# Editing a nanobody against monooxygenase nsrQ

The target was the monooxygenase nsrQ, from the fungal group leotiomyceta.

Target sequence: MPAPAEVQAATLEKFIQGWAGWTPDGFLANWSEDCTQKTLPFSSGVPLRTRADTEKLFPVLMSLMSNFTLDIHNVVHDAPQGKAVIYALTKADTPFGPYRNEHAIFLWFNEIGDRVQKIEEMFDAVVMQEFLPKLDKYVADNKMQLGAKFS

Starting nanobody: QVQLQESGGGLVQAGGSLRLSCAASEHTDSIQSVGWFRQAPGKEREFVAAIRVIGGTTYYADSVKGRFTISRDNAKRTQYLQMSSLKPEDTAVYYCAAIKNYVPNFRVSKVDYWGQGTQVTVSS

Folding the sequences together gives this model.
């Protein structure tokens, strides 16, 4: 049986709050230990990212993105199947120009419903095609390490 | 540009109830949260209640939990604050507020649009 709908809804709200707070610990607080993230579309070939990969990636990535803002456009919650979809817009400033993105994020709750256990995330592909080379160049030029792939 | 118009303020005896309303003008802005703040004489403006436009999650200041209820009619772009068990310390000018970005905490500095305010006076 799936967890109660209200437990799932509370977890969903906490996930969005952690995202908006824009710190590595805040973002990951609502991930289960075995949570994974997969970048969509599947044809991109981007490897599955584990919680451990994200713990390495986010401190560096988030340090490069200031004045982060989040706009939630829509949420669909399918409590009987223990999943939800968030459609959102993000903005930030970086040393190599403004960042703006658009997200469809598919979330699966764990059995208890108190954590997110699986994420599949579609980014704006045009944005990522322009952003990733700039990010990679900046990281290389400044002798930084991301520790895992962002996308 | 969003214009907010409050109504429903007034004088009420302690233990009584009031319902505040706030309607927003037609606009194209993405509004993430709407809510109410208040300012008592000689005090700073403080958070009272908020509701997420998407999903309807509600938030309350500790001083009003269990006594006040915020709701919203998205089709009318109108939010309501049902105030019950009113106390003299609830006396203040109540301001309708709208916030464009998703914020985890409701602070005066995060508000993008304010109403003109409506006086609520609670007599003992």
């Amino acid at each position: 049986m799936p967890a109660p709908a209200e437990v799932q809804a509370a977890t969903l709200e906490k996930f969005i709050q952690g995202w908006a707070g824009w710190t590595p610990d805040g973002f990951l607080a609502n991930w289960s230990e075995d949570c994974t993230q997969k970048t969509l579309p599947f044809s991109s070939g981007v490897p599955l990212r584990t919680r451990a990969d994200t713990e390495k990636l986010f401190p560096v990535l988030m340090s490069l993105m200031s004045n982060f803002t989040l706009d939630i456009h829509n949420v669909v919650h399918d409590a009987p199947q223990g999943k939800a979809v968030i459609y959102a817009l993000t903005k930030a400033d970086t040393p190599f120009g403004p960042y703006r993105n658009e997200h469809a994020i598919f979330l699966w709750f764990n059995e208890i419903g108190d954590r997110v256990q699986k994420i599949e995330e579609m980014f704006d592909a045009v944005v990522m095609q322009e952003f990733l080379p700039k990010l990679d160049k900046y990281v290389a030029d400044n002798k930084m390490q991301l520790g895992a792939k962002f996308s | 540009q969003v214009q907010l118009q409050e109504s429903g303020g007034g004088l009420v005896q302690a233990g009584g109830s009031l319902r505040l309303s706030c309607a927003a003008s037609e606009h194209t802005d993405s509004i993430q949260s709407v809510g109410w703040f208040r300012q008592a004489p000689g005090k700073e403006r403080e958070f009272v209640a908020a509701i997420r436009v998407i999903g309807g999650t509600t938030y309350y200041a500790d001083s009003v939990k269990g006594r006040f209820t915020i709701s919203r009619d998205n089709a009318k772009r109108t939010q309501y604050l049902q105030m019950s068990s009113l106390k003299p310390e609830d006396t203040a000018v109540y301001y309708c507020a709208a916030i464009k970005n998703y914020v985890p905490n409701f602070r005066v500095s995060k508000v993008d649009y304010w109403g003109q305010g409506t006086q609520v006076t609670v007599s003992s």

Residues are numbered sequentially along each chain, without an antibody scheme. The target site comprised a helical face (L12, E13, I16, Q17, A20, G21) and a neighbouring strand (T69 to V75). All structures and binding changes here are computed predictions, not experimental observations.

Each trial edited the working design, meaning the best nanobody up to that point.

## Trial 1

Changing R to F at position 52 and Y to I at position 102 made predicted binding far weaker. In CDR2, R52 had formed a salt bridge with target E13. In CDR3, Y102 had hydrogen-bonded to E13, rested against target I16, Q17, A20, L70 and I72, and paired backbones with L70. The variant could not be placed reliably, and the edits' effects could not be separated.

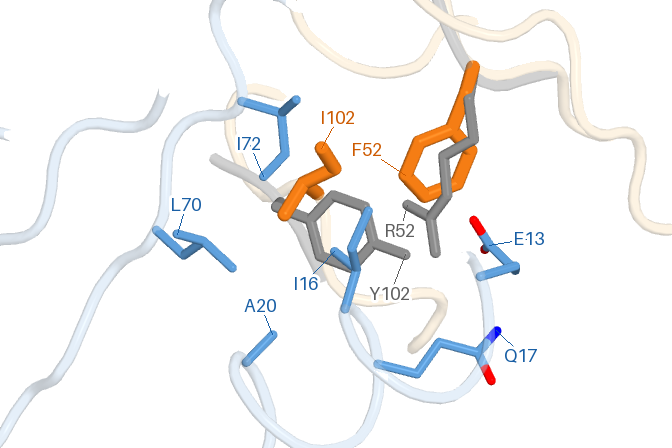
R to F at 52 and Y to I at 102 on the earlier pose, with old side chains gray, new ones orange and target residues, including E13 and I16, blue. These views use one predicted model apiece and draw its polar contacts as dashes; the text goes by what most predictions agree on, which may be fewer bonds.

## Trial 2

With I to T at position 54 and Y to W at position 102, predicted affinity was far lower. Binder I54 had lain along target I72, H73, N74 and V75. No dependable pose emerged. Threonine offers less nonpolar surface, and tryptophan may not fit the tyrosine's space.

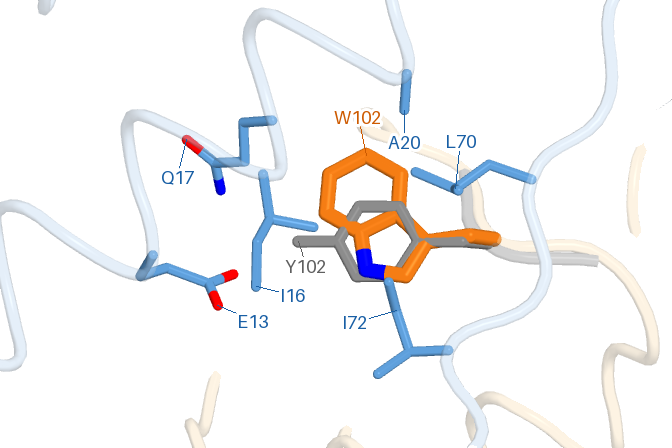
Y to W at 102, overlaid on the earlier pose near target E13, I16 and I72.

## Trial 3

S to N at position 30 and G to L at position 55 gave stronger predicted binding. Glycine had made no lasting contact, whereas L55 reached target E13 and V75, and binder T57 gained a hydrogen bond to E13. Position 30, in CDR1, only grazed the strand before and after. Added leucine packing is a plausible cause, though it was not isolated. Both edits entered the working design.

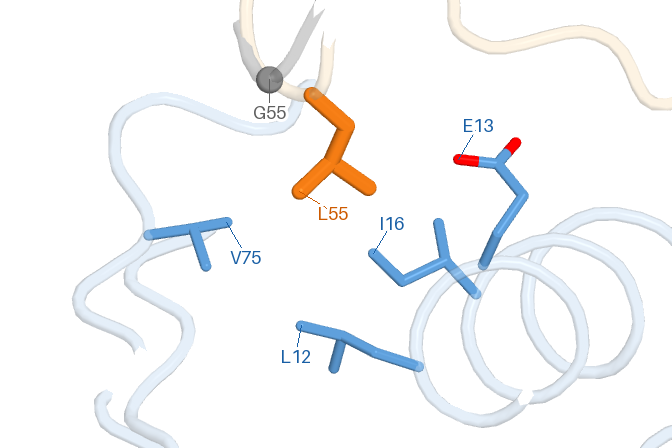
G to L at 55, with target L12, E13, I16 and V75.

## Trial 4

After I to E at position 54 and N to M at position 101, predicted binding was much weaker. Binder I54 had touched target I72, H73 and V75, and N101 had touched T69. The new geometry was uncertain, but burying a carboxylate against that partly nonpolar strand could be costly.

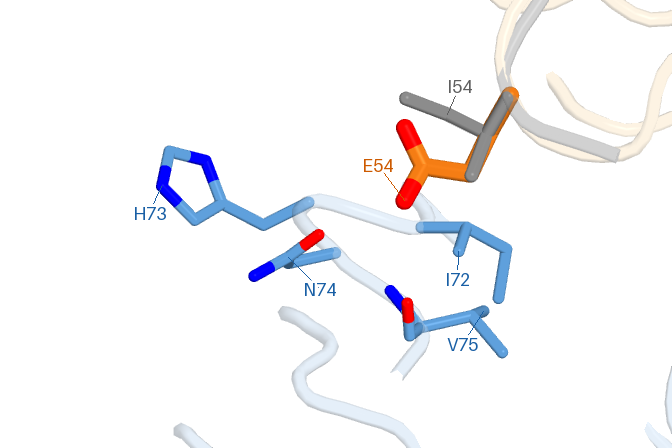
I to E at 54, set on the earlier pose beside target I72 to V75.

## Trial 5

I to V at position 54 with Y to L at position 102 lowered predicted affinity sharply. There was no trustworthy pose to inspect. Valine shortens the side chain facing the strand, and leucine cannot reproduce tyrosine's hydrogen bond to target E13; either might have mattered.

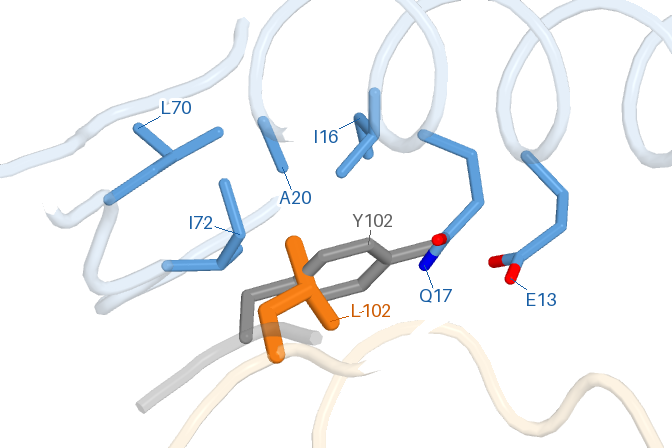
Y to L at 102, with target E13, Q17 and L70.

## Trial 6

Y to K at position 59 left predicted affinity about the same. The tyrosine's hydrogen bonds to target E13 and Q17 disappeared, and lysine found no stable partner, while binder L55 picked up target I16. Those bonds were apparently dispensable, or their loss was offset. The working design kept Y59.

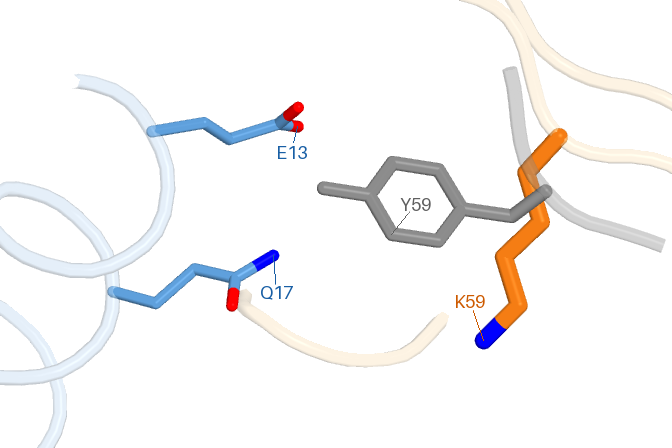
Y to K at 59, with target E13 and Q17.

## Trial 7

I to F at position 99 strengthened predicted binding. Neither side chain held a contact with the target, but farther along CDR3, P104 settled against target A20. Phenylalanine may therefore have acted indirectly, by shaping the loop. F99 was carried forward.

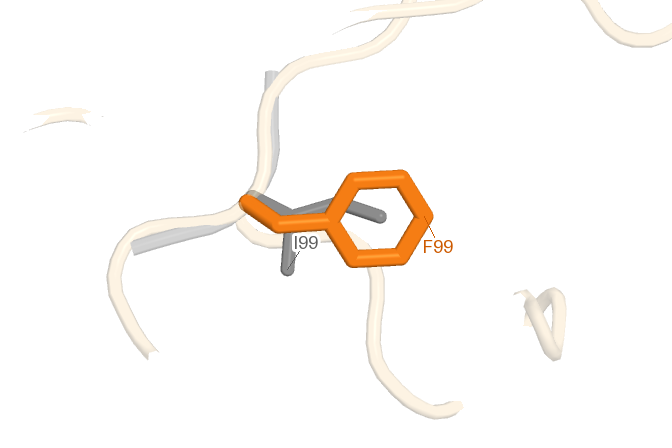
I to F at 99, with no target residue near enough to draw.

## Trial 8

With L to F at position 55, predicted affinity was lower. Leucine in the working design touched target L12, E13 and V75. Phenylalanine traded L12 for I16, and neighbouring binder I54 lost target H73. The larger, flatter ring may have displaced CDR2, and L55 stayed.

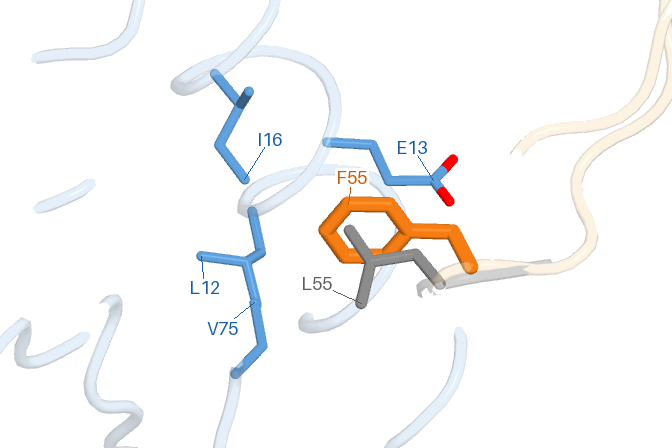
L to F at 55, among target L12, E13, I16 and V75.

## Trial 9

Y to R at position 102 made predicted binding far weaker. The variant had no reliable placement. Although arginine could in principle pair with target E13, it probably could not replace a ring seated between the helix and strand, against nonpolar I16, A20, L70 and I72.

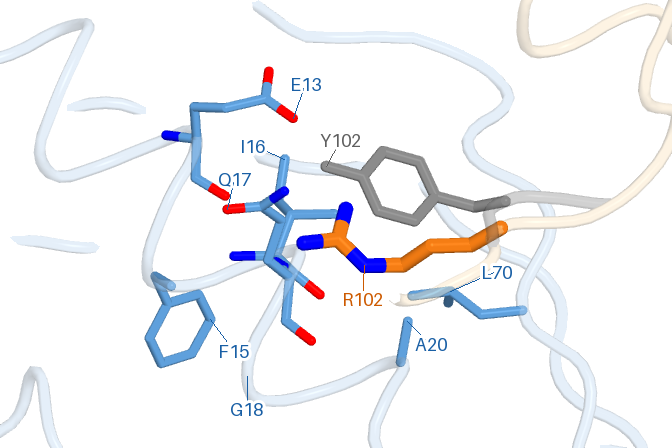
Y to R at 102, superimposed on the earlier pose near target E13, I16 and A20.

## Trial 10

Y to A at position 59 and N to W at position 101 resulted in lower predicted affinity. Alanine gave up the hydrogen bonds to target E13 and Q17, while tryptophan kept target T69 and added D71. Lysine at 59 had lost the same bonds without penalty, so the contacts did not clearly explain the decline.

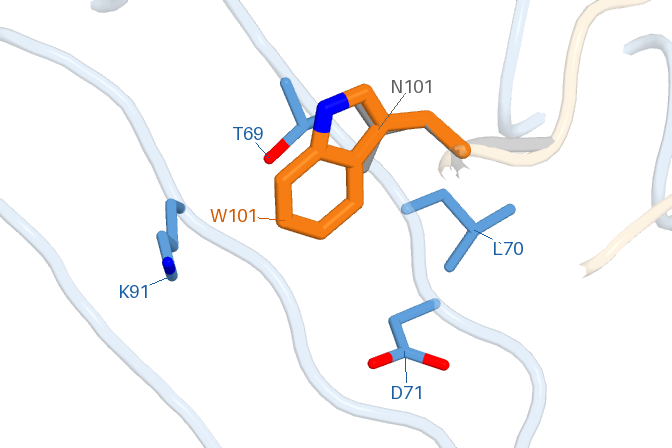
N to W at 101, with target T69, L70, D71 and K91.

## Trial 11

Following N to I at position 30 and Y to S at position 102, predicted binding was much weaker. By now binder N30 hydrogen-bonded to the backbone of target I72, which an isoleucine side chain cannot do. Serine retains a hydroxyl but lacks tyrosine's reach and ring. Without a credible pose, both remained possible causes.

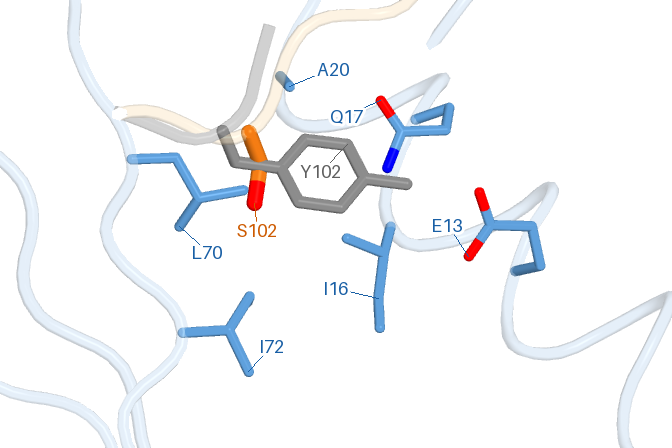
Y to S at 102, with target E13, A20 and I72.

## Trial 12

N to R at position 101 left predicted binding essentially unchanged. Arginine still touched target T69 and added a salt bridge to D71, but also approached the positively charged target K91. Attraction and repulsion may have cancelled. The edit was not kept.

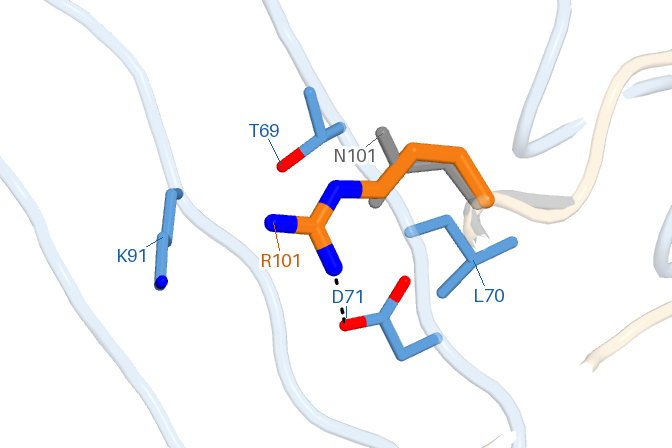
N to R at 101, beside target T69, D71 and K91.

## Trial 13

R to H at position 52 with N to Y at position 101 gave far lower predicted affinity. Histidine touched target I72 but lacked the salt bridge to E13; Y101 kept target T69 and hydrogen-bonded to K91. Binder N30 and Y59 lost their hydrogen bonds to target I72 and Q17, respectively, and packing shifted around binder I54 and L55. The missing salt bridge was a likely contributor, though untested alone.

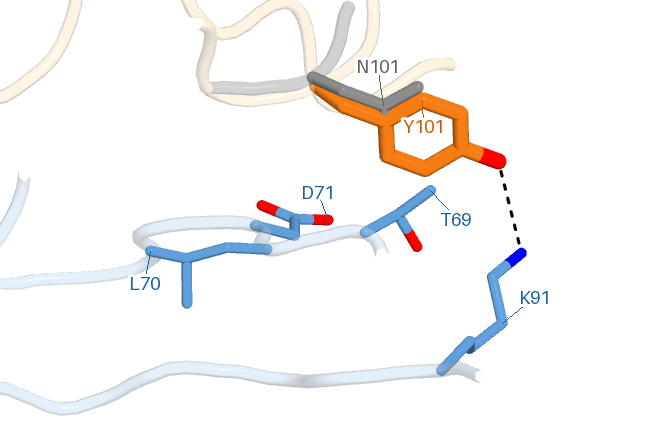
N to Y at 101, near target T69, D71 and K91.

## Trial 14

With Q to N at position 32 and N to I at position 101, predicted affinity was higher. The shorter N32 preserved glutamine's hydrogen bond to the target I72 backbone and added one to D71. I101 met target T69 with a more nonpolar side chain.

Elsewhere, the backbone of binder P104 hydrogen-bonded to target Q17, N30 reached target H73, and I54 exchanged H73 for N74. Binder L55 lost target V75, and Y59 lost its bond to E13. The gain could not be assigned to either edit, and both joined the working design.

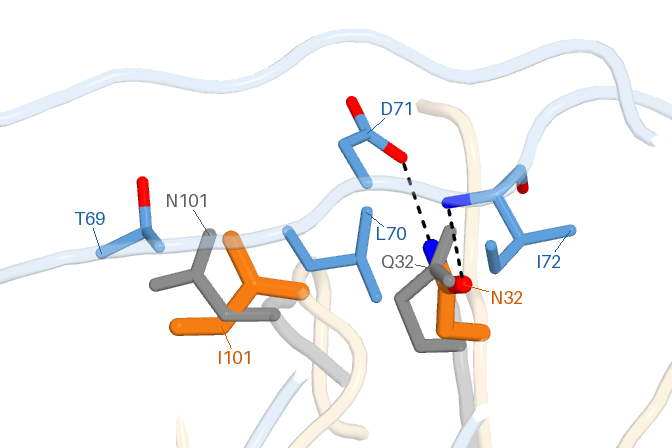
Q to N at 32 and N to I at 101, along target T69 to I72.

## Trial 15

R to D at position 52 and L to W at position 55 weakened predicted binding greatly. The pose was unresolved. Aspartate would put a negative charge where arginine had paired with target E13, and tryptophan might crowd the spot where leucine met L12 and E13.

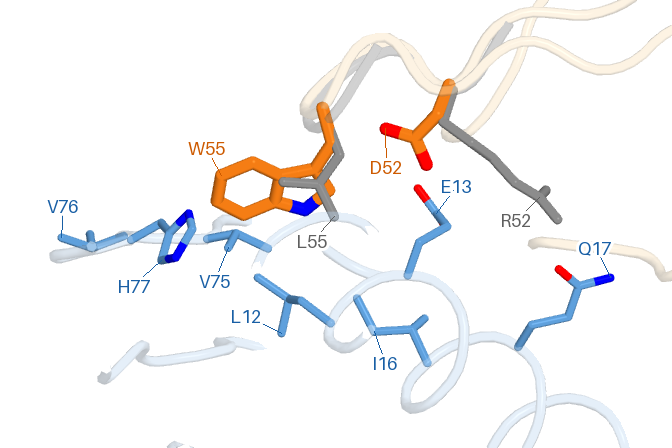
R to D at 52 and L to W at 55, laid on the earlier pose near target L12, E13 and V75.

## Trial 16

After Y to F at position 102, predicted affinity was far lower. Only a hydroxyl had been removed, yet the nanobody could no longer be positioned with confidence. This suggested that the hydrogen bond to target E13 mattered and that the ring alone was insufficient.

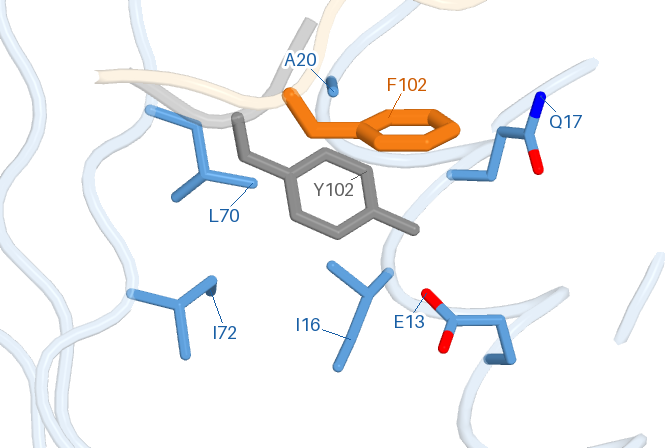
Y to F at 102, overlaid on the earlier pose with target E13, I16 and Q17.

## Trial 17

N to T at position 32 and P to A at position 104 produced much weaker predicted binding. No convincing pose was found. Threonine may have missed asparagine's hydrogen bonds to target D71 and I72, while alanine may have loosened the loop where proline met target A20 and G21.

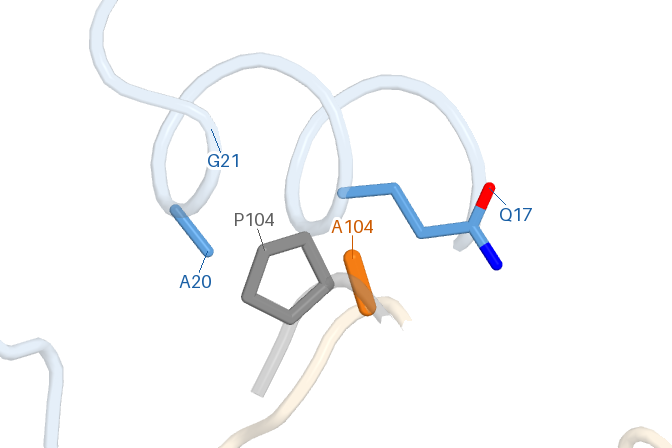
P to A at 104, with target Q17, A20 and G21.

## The final design and what the predictions favor

The best design came from trial 14, with far stronger predicted binding than the start and a confidently modelled interface. It carried N30, N32, L55, F99 and I101.

Final nanobody: QVQLQESGGGLVQAGGSLRLSCAASEHTDNINSVGWFRQAPGKEREFVAAIRVILGTTYYADSVKGRFTISRDNAKRTQYLQMSSLKPEDTAVYYCAAFKIYVPNFRVSKVDYWGQGTQVTVSS

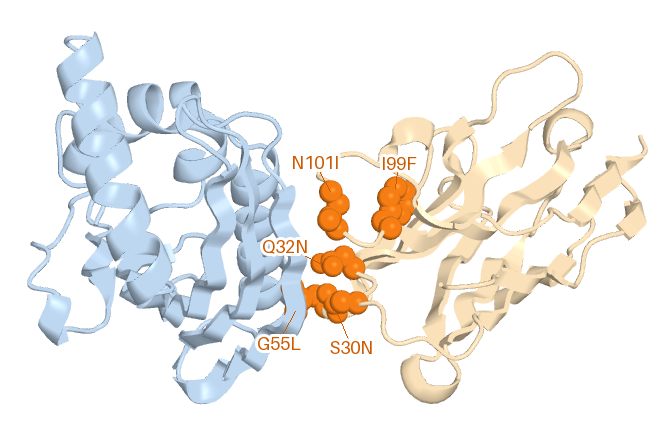
The final complex, with the target pale blue, the binder pale orange and side chains that differ from the start as orange spheres.

The predictions favor a binder that spans helix and strand with tyrosine at 102, its ring against nonpolar residues and its hydroxyl directed at target E13. They also favor arginine at 52 to pair with E13, supported by a hydrogen bond from binder T57.

Along the strand, the favored design has short amides at 30 and 32 for target D71 and the I72 backbone. It places aliphatic side chains at 54 (target I72, N74 and V75), 55 (target L12 and E13) and 101 (target T69). Proline at 104 covers target A20 and G21, perhaps helped by phenylalanine at 99. The evidence for positions 30, 32, 52, 54 and 104, and for isoleucine at 101, came only from paired edits.

The predictions argue against replacing Y102, even with phenylalanine, or putting an aromatic ring at 55. More tentatively, they disfavor losing the positive charge at 52 or making 54 smaller or polar. A positive charge at 59 or 101 offered no predicted gain.